# Interface mutations in a nanobody modelled against a Gilvibacter protein

The starting design is a 116-residue nanobody that lies across a helical surface of a Gilvibacter protein annotated as a viral A-type inclusion protein. All structures and outcomes described here are computational predictions of the interface, not measurements.

Target sequence, possibly a single domain: MNLRHFLSVIVASLALLSCQNEMEAVVAVHDELMPKMTTISRLQEQLSESLPDSIRSEKQQAVIDELEAANDAMMDWMQDFGTAFDFEEINKGKPLTAAKQDSLKKYALSVQALKTQMLAAIANGQKAFETLKQNR

Starting nanobody: EVQLVESGGGLVQAGGSLRLSCAASGSISSVRMMGWYRQAPGKQRVVVASIDSDGDTAYSNSVKGRFTISRDNAKNTVYLQMNSLKPEDTAVYYCWLVGPRALFYWGQGTQVTVSS

A model of the two together, with the target as the first chain:
């Protein structure tokens, strides 16, 4: 075994660790967002209780719809992700095929988009609810 | 892996009640949330009710006050008591479970049909 062969083995091993790190990064973002589903649902309920359908403005309805859409997007993301990768790939570090490595990059982008959507919905919902509390 | 089995669906007249059950089986290290969603033909999925590990519940506006979600932690079973049923509640109801590490499971669904 010559030096070039030995160095090639080391580089290949580092590339495999990098792929495993990308899976861990995606999962970590999702797990950070998971508790925010409850926050979103509670905001949606609080706004809906304070604003029965008969008195709700179009702007207020849009905030409520945005909250619902954010939780729906999280549910959709989880179903898509769980269909794209099997249990051993997510939980046991099973190596990904080249096609699944490409898919993982897509999910790395989409989980960030999901984070942006969920945080925006929460911010808008919190602002709407605090405005209602102050105007009572 | 986890498998979810729903039961309790059926045909009922408007104003009636049904109780759905969902049993989770398999290797479950942690349950972060369980719940129900429904899907009517040609419609988008709608999350109906959820219950988290602290026992905190949430409901969609369309069912709040009529449906009650509850959980038996010892059995990893979730229930949906559906009262004052309306024809617009007609759908396939799916149980779902969220674990750690983006793990998400759902069942095969149970049909609920509410006749007018």
């Amino acid at each position: 075994m010559n030096l070039r062969h030995f160095l090639s083995v080391i580089v290949a091993s580092l590339a495999l660790l990098s792929c495993q790190n990308e899976m861990e990064a995606v999962v970590a973002v999702h797990d950070e967002l998971m508790p925010k589903m409850t926050t979103i649902s509670r905001l949606q309920e609080q706004l809906s209780e304070s604003l029965p359908d008969s008195i709700r403005s179009e702007k207020q309805q849009a905030v409520i719809d945005e909250l619902e859409a954010a939780n729906d997007a999280m549910m959709d993301w989880m179903q898509d992700f769980g269909t794209a990768f099997d249990f051993e790939e997510i939980n046991k570090g099973k190596p990904l095929t080249a096609a699944k490595q490409d898919s993982l990059k897509k999910y790395a982008l989409s989980v960030q988009a999901l984070k942006t959507q969920m945080l925006a919905a929460i911010a808008n919902g919190q602002k709407a609810f605090e405005t209602l509390k102050q105007n009572r | 892996e986890v498998q979810l089995v729903e039961s309790g669906g059926g045909l009922v007249q408007a104003g009636g009640s049904l109780r759905l059950s969902c049993a989770a089986s398999g290797s479950i290290s942690s349950v972060r949330m369980m719940g129900w969603y429904r899907q009517a033909p040609g419609k988008q999925r709608v999350v109906v009710a959820s219950i988290d590990s602290d026992g905190d519940t949430a409901y969609s506006n369309s069912v709040k006050g009529r449906f009650t979600i509850s959980r038996d932690n010892a059995k990893n079973t979730v229930y949906l008591q559906m009262n004052s049923l309306k024809p617009e509640d007609t759908a396939v109801y799916y149980c779902w479970l969220v674990g750690p590490r983006a793990l998400f499971y759902w069942g095969q669904g149970t049909q609920v049909t509410v006749s007018s």

Numbering is sequential along each chain and follows no antibody scheme. In the binder's CDR3, R101, A102 and L103 meet a target patch that includes E24, H30, D31, F81 and F87, while W96, V98 and F104 cover target methionines M34, M75 and M78. CDR2 runs past target R42 and E45. The framework adds salt bridges from R45 to target D76 and from K64 to target E45 and E49.

Each mutant is built on the best design so far, called the parent, and compared with it. Mutations always refer to the binder.

## R101N + Y105M

In CDR3, R101 forms a salt bridge with target E24, rests against V27, and hydrogen-bonds to the backbone of I90 and, through its own backbone, to D31. Y105 only grazes target F87.

The mutant is predicted to bind far more weakly than the parent. It cannot be placed reliably on the target, so its contacts are unknown. Asparagine lacks the reach and charge of arginine, a plausible cause, although Y105M may contribute.

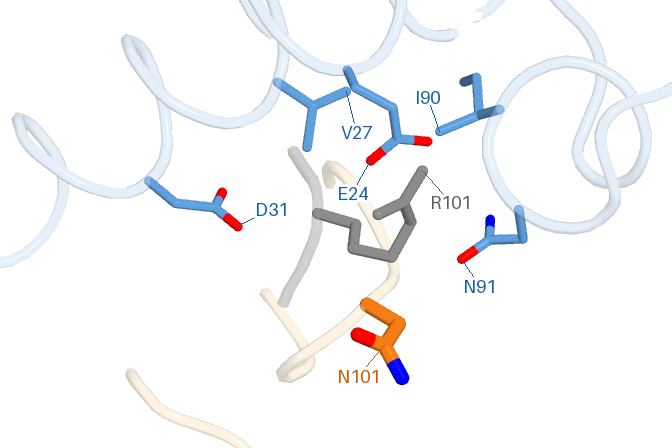
R101N overlaid on the parent's pose, with the old side chain gray, the new one orange, and target E24, V27, D31, I90 and N91 blue. These views use one predicted model apiece and draw its polar contacts as dashes; the text follows the consensus of the predictions, so the two can differ.

## D52N + T57Y + F104W

CDR2 residues D52 and T57 lightly touch target T38 and E45, respectively. F104 in CDR3 lies against target M75, M78 and Q79.

The expected result is a large loss of affinity. N52 and Y57 remain marginal, whereas W104 hydrogen-bonds to target H30 and contacts M34, M37, M75 and M78. Binder E1 loses target F87, and other contacts appear elsewhere. The larger ring may shift how the binder sits, but the contacts offer no clear explanation.

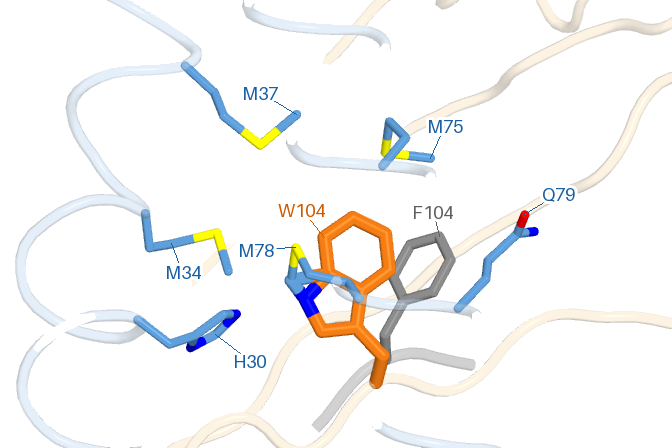
F104W with target H30, M34, M37, M75, M78 and Q79.

## R101V + A102L + F104Y

All these positions lie in CDR3. R101 pairs with target E24, and F104 covers target M75 and M78. A102 nestles against target H30 and F81, its backbone bonded to D31.

These mutations are predicted to make the binder much less potent at binding. No dependable bound structure emerges. Valine cannot form the salt bridge and leucine may crowd the alanine site, but neither effect can be separated from that of the added tyrosine hydroxyl.

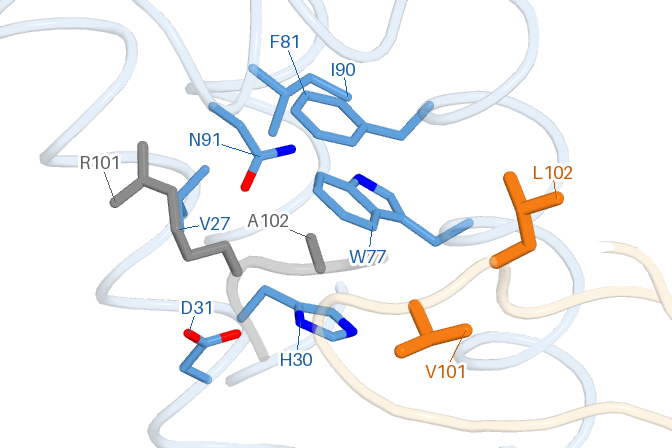
R101V and A102L overlaid on the parent's pose, with target V27, H30, D31, F81 and I90.

## R32M + D56E + T57I

R32 in CDR1 leans on target M34. In CDR2, D56 forms a salt bridge with target R42, and T57 brushes target E45.

In the model, this combination makes the binder hold the target more tightly, and it becomes the parent. M32 keeps the contact with target M34, E56 only skims target T38 and R42, and the I57 backbone hydrogen-bonds to R42. An uncharged methionine may suit its nonpolar neighbour better than arginine does, though the gain belongs to the set as a whole.

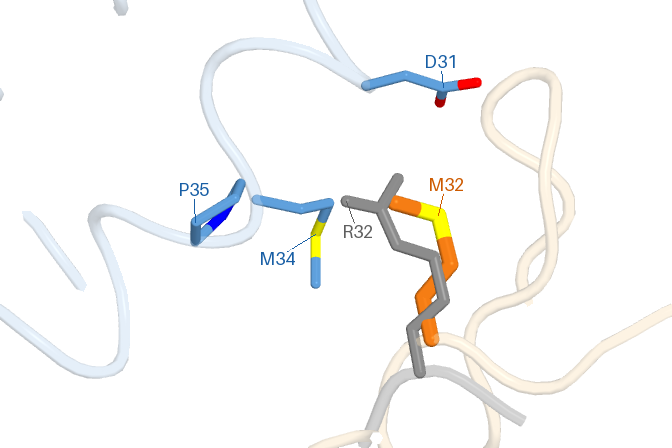
R32M with target D31, M34 and P35.

## M32H + A58Y + A102D

M32 in CDR1 contacts target M34, and A58 in CDR2 borders target S41 and E45. A102 in CDR3 fits against target H30 and F81, beside D31.

Introducing these mutations is expected to lower binding sharply. The position of the mutant on the target is uncertain. Aspartate would bring a negative charge into a snug site near target D31, which is probably unfavorable, and the new rings at 32 and 58 could add to the cost.

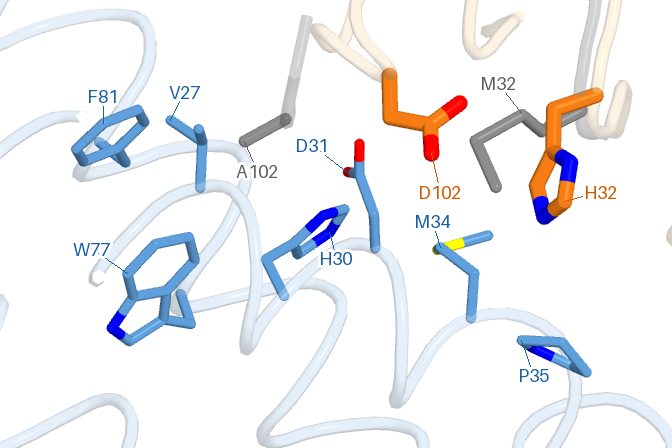
A102D and M32H overlaid on the parent's pose, with target H30, D31, M34, W77 and F81.

## V98P + Y105G

Within CDR3, V98 touches target M34 and M78, while Y105 makes glancing contact with target F87.

This mutant is predicted to show much weaker binding than the parent. P98 still reaches both methionines and G105 has no lasting contact, but binder V47 and F104 both lose target M75. Proline restricts the backbone and glycine loosens it, so together they may reshape the loop.

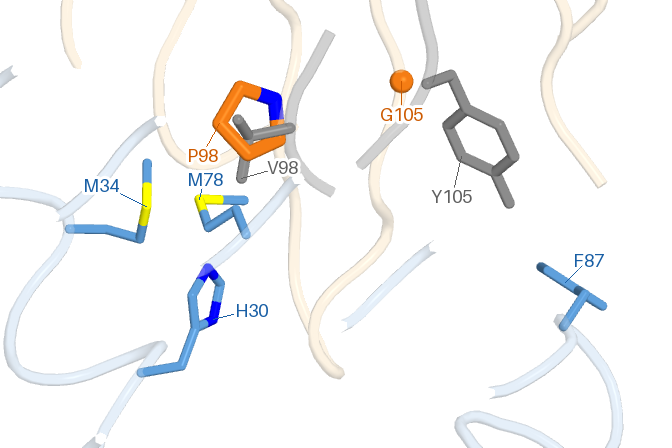
V98P and Y105G with target H30, M34, M78 and F87.

## S29T + M34T

Neither S29 nor the binder's own M34, both in CDR1, makes persistent contact with the target.

The prediction is a gain in affinity, and both mutations are carried forward. Neither threonine engages the target, although binder D52 now settles against target T38. An indirect effect on loop shape is possible, but the contacts do not establish one.

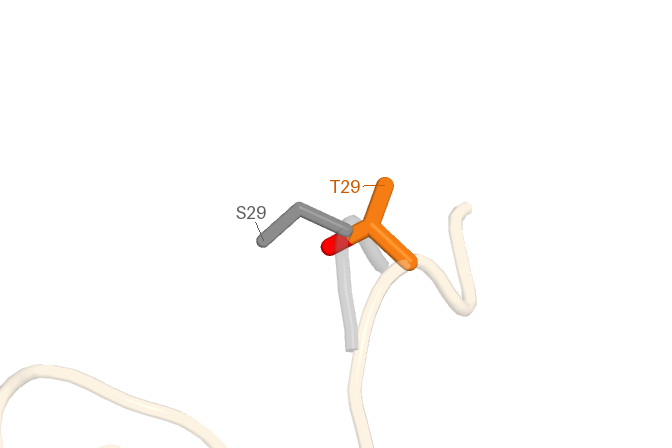
S29T, with no target residue near enough to be drawn.

## Y59R + R101W + L103M

Y59 in CDR2 only brushes target E45 in this parent. In CDR3, R101 bonds to target E24, D31 and I90, and L103 lies against target F87, I90 and N91.

The mutations leave the binder far less effective in computed binding. R59 makes no stable contact, and M103 loses target I90. W101 rests on target E24 and V27 and keeps the backbone bond to D31, but the salt bridge and the bond to I90 disappear. Aromatic bulk seems a poor substitute for these polar interactions, though the other mutations may share the blame.

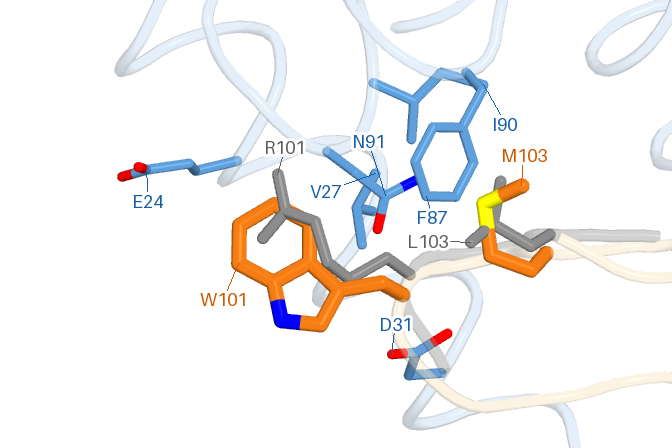
R101W and L103M with target E24, V27, D31, F87, I90 and N91.

## R101E + L103G + F104I

In the parent's CDR3, R101 pairs with target E24, L103 covers target F87, I90 and N91, and F104 meets target M75, M78 and Q79.

As modelled, the mutant adheres much less well and adopts no trustworthy binding position. Glutamate would face a like charge at target E24 while glycine removes a nonpolar side chain, and both probably hurt. The part played by F104I is unresolved.

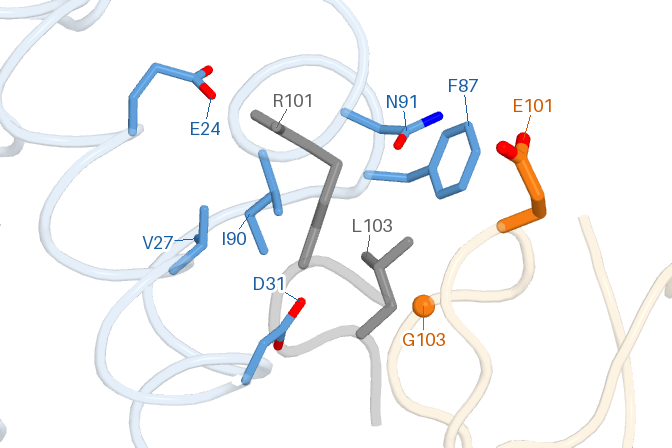
R101E and L103G overlaid on the parent's pose, with target E24, V27, D31, F87, I90 and N91.

## R101H

This mutation changes only the CDR3 arginine that links target E24, V27, D31 and I90.

Introducing it is predicted to lower binding. H101 retains target V27 and the backbone bond to D31, and gains a hydrogen bond to N91, but it loses E24 and I90. As the mutation stands alone, the loss traces to this position. Arginine probably suits it by combining length with positive charge.

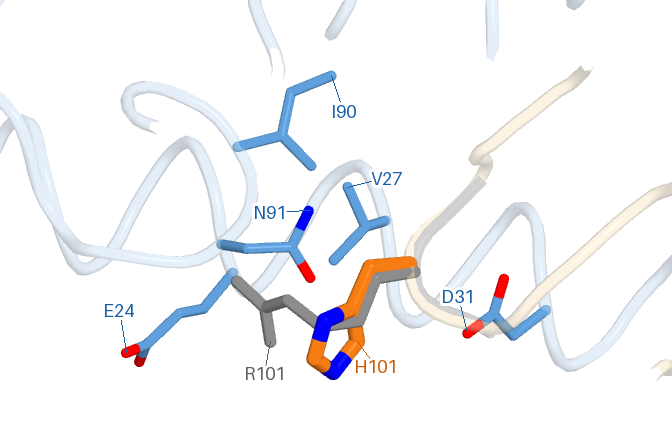
R101H with target E24, V27, D31, I90 and N91.

## G99L

G99 in CDR3 makes only faint contact with target D31.

The mutant is expected to bind more strongly than the parent and takes its place. L99 has no consistent target contact, and binder L103 loses target N91, so the contacts do not explain the gain. Replacing a flexible glycine may steady the loop in its bound shape.

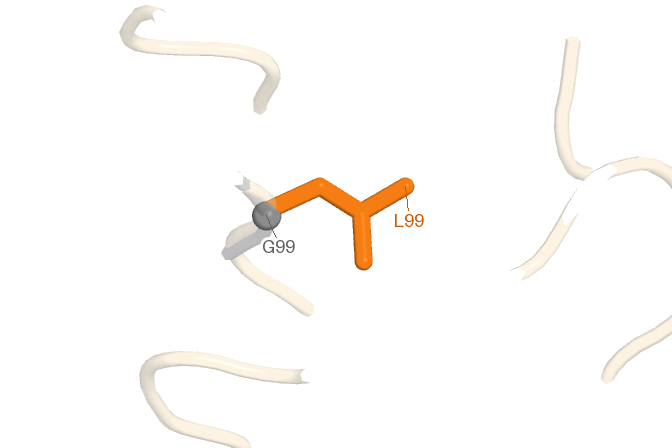
G99L, with no target residue close enough to be shown.

## I57T

This mutation restores the starting CDR2 residue. In the parent, the I57 backbone hydrogen-bonds to target R42.

The computed result is no real difference in affinity, and the parent keeps I57. T57 makes no sustained target contact, so the backbone bond appears dispensable. This suggests that the earlier gain from R32M + D56E + T57I owes more to position 32 or 56, although the background has since changed.

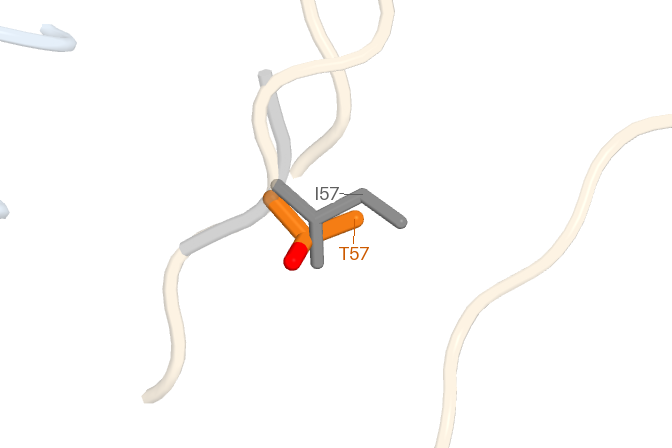
I57T, with no target residue within drawing range.

## W96I + A102Q

In CDR3, W96 rests on target M75. A102 sits against target H30 and F81 and bonds through its backbone to D31.

The pair is predicted to make binding much less potent. I96 still touches target M75. Q102 hydrogen-bonds to target H30 and the M78 backbone, but the bond to D31 is gone, and binder R45 loses target D76 and Q79. Fitting glutamine here may displace the binder, and the smaller residue at 96 may also matter.

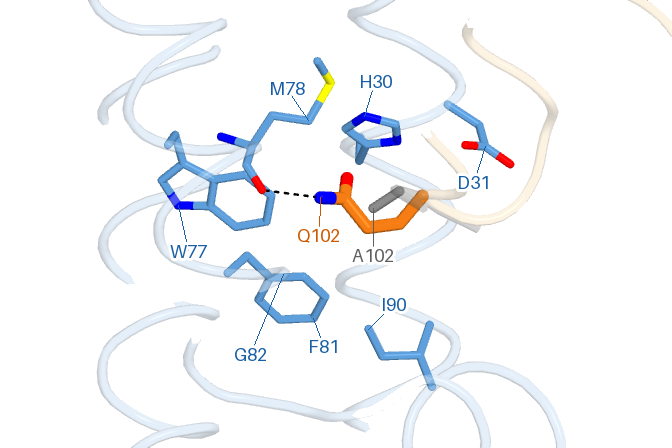
A102Q with target H30, D31, W77, M78, F81 and I90.

## M33G + F104A

M33 in CDR1 contacts target M34 and M37, and F104 in CDR3 contacts target M75, M78 and Q79.

In the model, the mutant holds the target about as tightly as the parent, which is retained. G33 only grazes target M34, and A104 keeps only target M78. Binder Y37 and W106 pick up target M75 and M78, respectively, so nearby aromatic residues may compensate for the missing side chains.

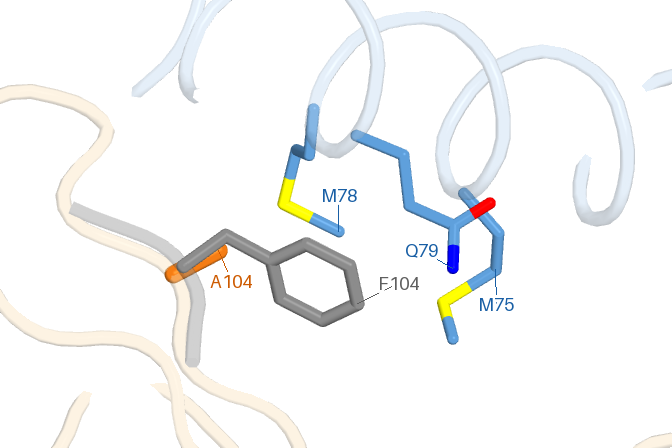
F104A with target M75, M78 and Q79.

## V98G + R101N + F104Q

In CDR3, V98 and F104 share the target's methionine surface, while R101 spans target E24 and I90.

Introducing these mutations is expected to reduce binding. G98 scarcely reaches target M34, and Q104 keeps only target M78. N101, like histidine, bonds to target N91 but gives up E24 and I90, and binder R45 loses its salt bridge to target D76. Lost charge pairing and thinner nonpolar contact probably both contribute. The loss is milder than with R101N + Y105M, so asparagine alone may not account for that result.

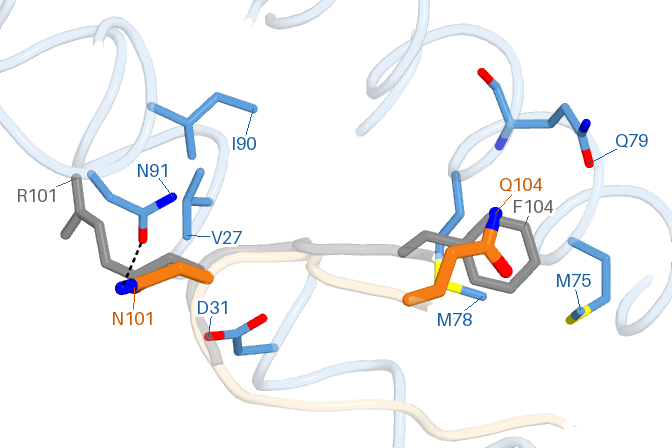
R101N and F104Q with target V27, D31, M75, M78, Q79, I90 and N91.

## S29T + R32M + M34T + D56E + T57I + G99L

The best design carries these mutations. It is predicted to bind far better than the starting nanobody, and its interface is modelled with confidence.

Final nanobody: EVQLVESGGGLVQAGGSLRLSCAASGSITSVMMTGWYRQAPGKQRVVVASIDSDGEIAYSNSVKGRFTISRDNAKNTVYLQMNSLKPEDTAVYYCWLVLPRALFYWGQGTQVTVSS

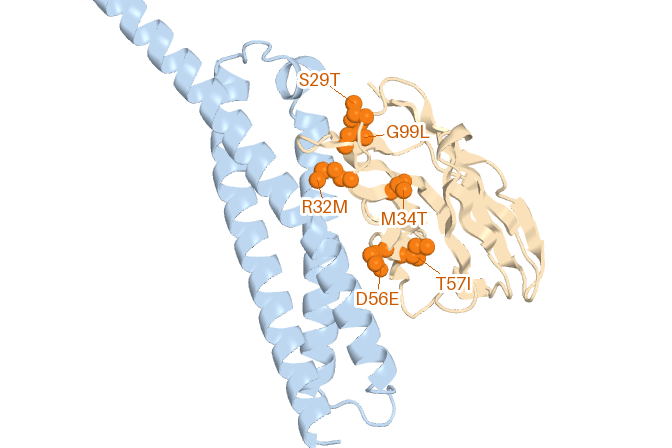
The final complex, with the target pale blue, the binder pale orange and the side chains that differ from the start as orange spheres.

The predictions favor preserving binder residues 101 to 103. Position 101 is best served by arginine, which reaches both target E24 and the I90 backbone. Position 102 appears to need a small residue that fits against target H30 and F81 while its backbone bonds to D31, and leucine at 103 suits target F87 and I90. Of these preferences, only the one at 101 is tested in isolation.

The target's methionine surface favors nonpolar cover, supplied by binder M32, M33, V47, W96, V98 and F104, although 33 and 104 can be trimmed together at little predicted cost. Around it, the final model pairs binder R45 with target D76, E56 with target R42, and K64 with target E45 and E49. Positions without steady target contact matter too, since leucine at 99 and threonines at 29 and 34 together improve predicted binding.

The predictions disfavor replacing R101, as well as combinations that put bulk or charge at 102, tryptophan at 104, or proline or glycine at 98. Additional contacts do not by themselves signal a better design.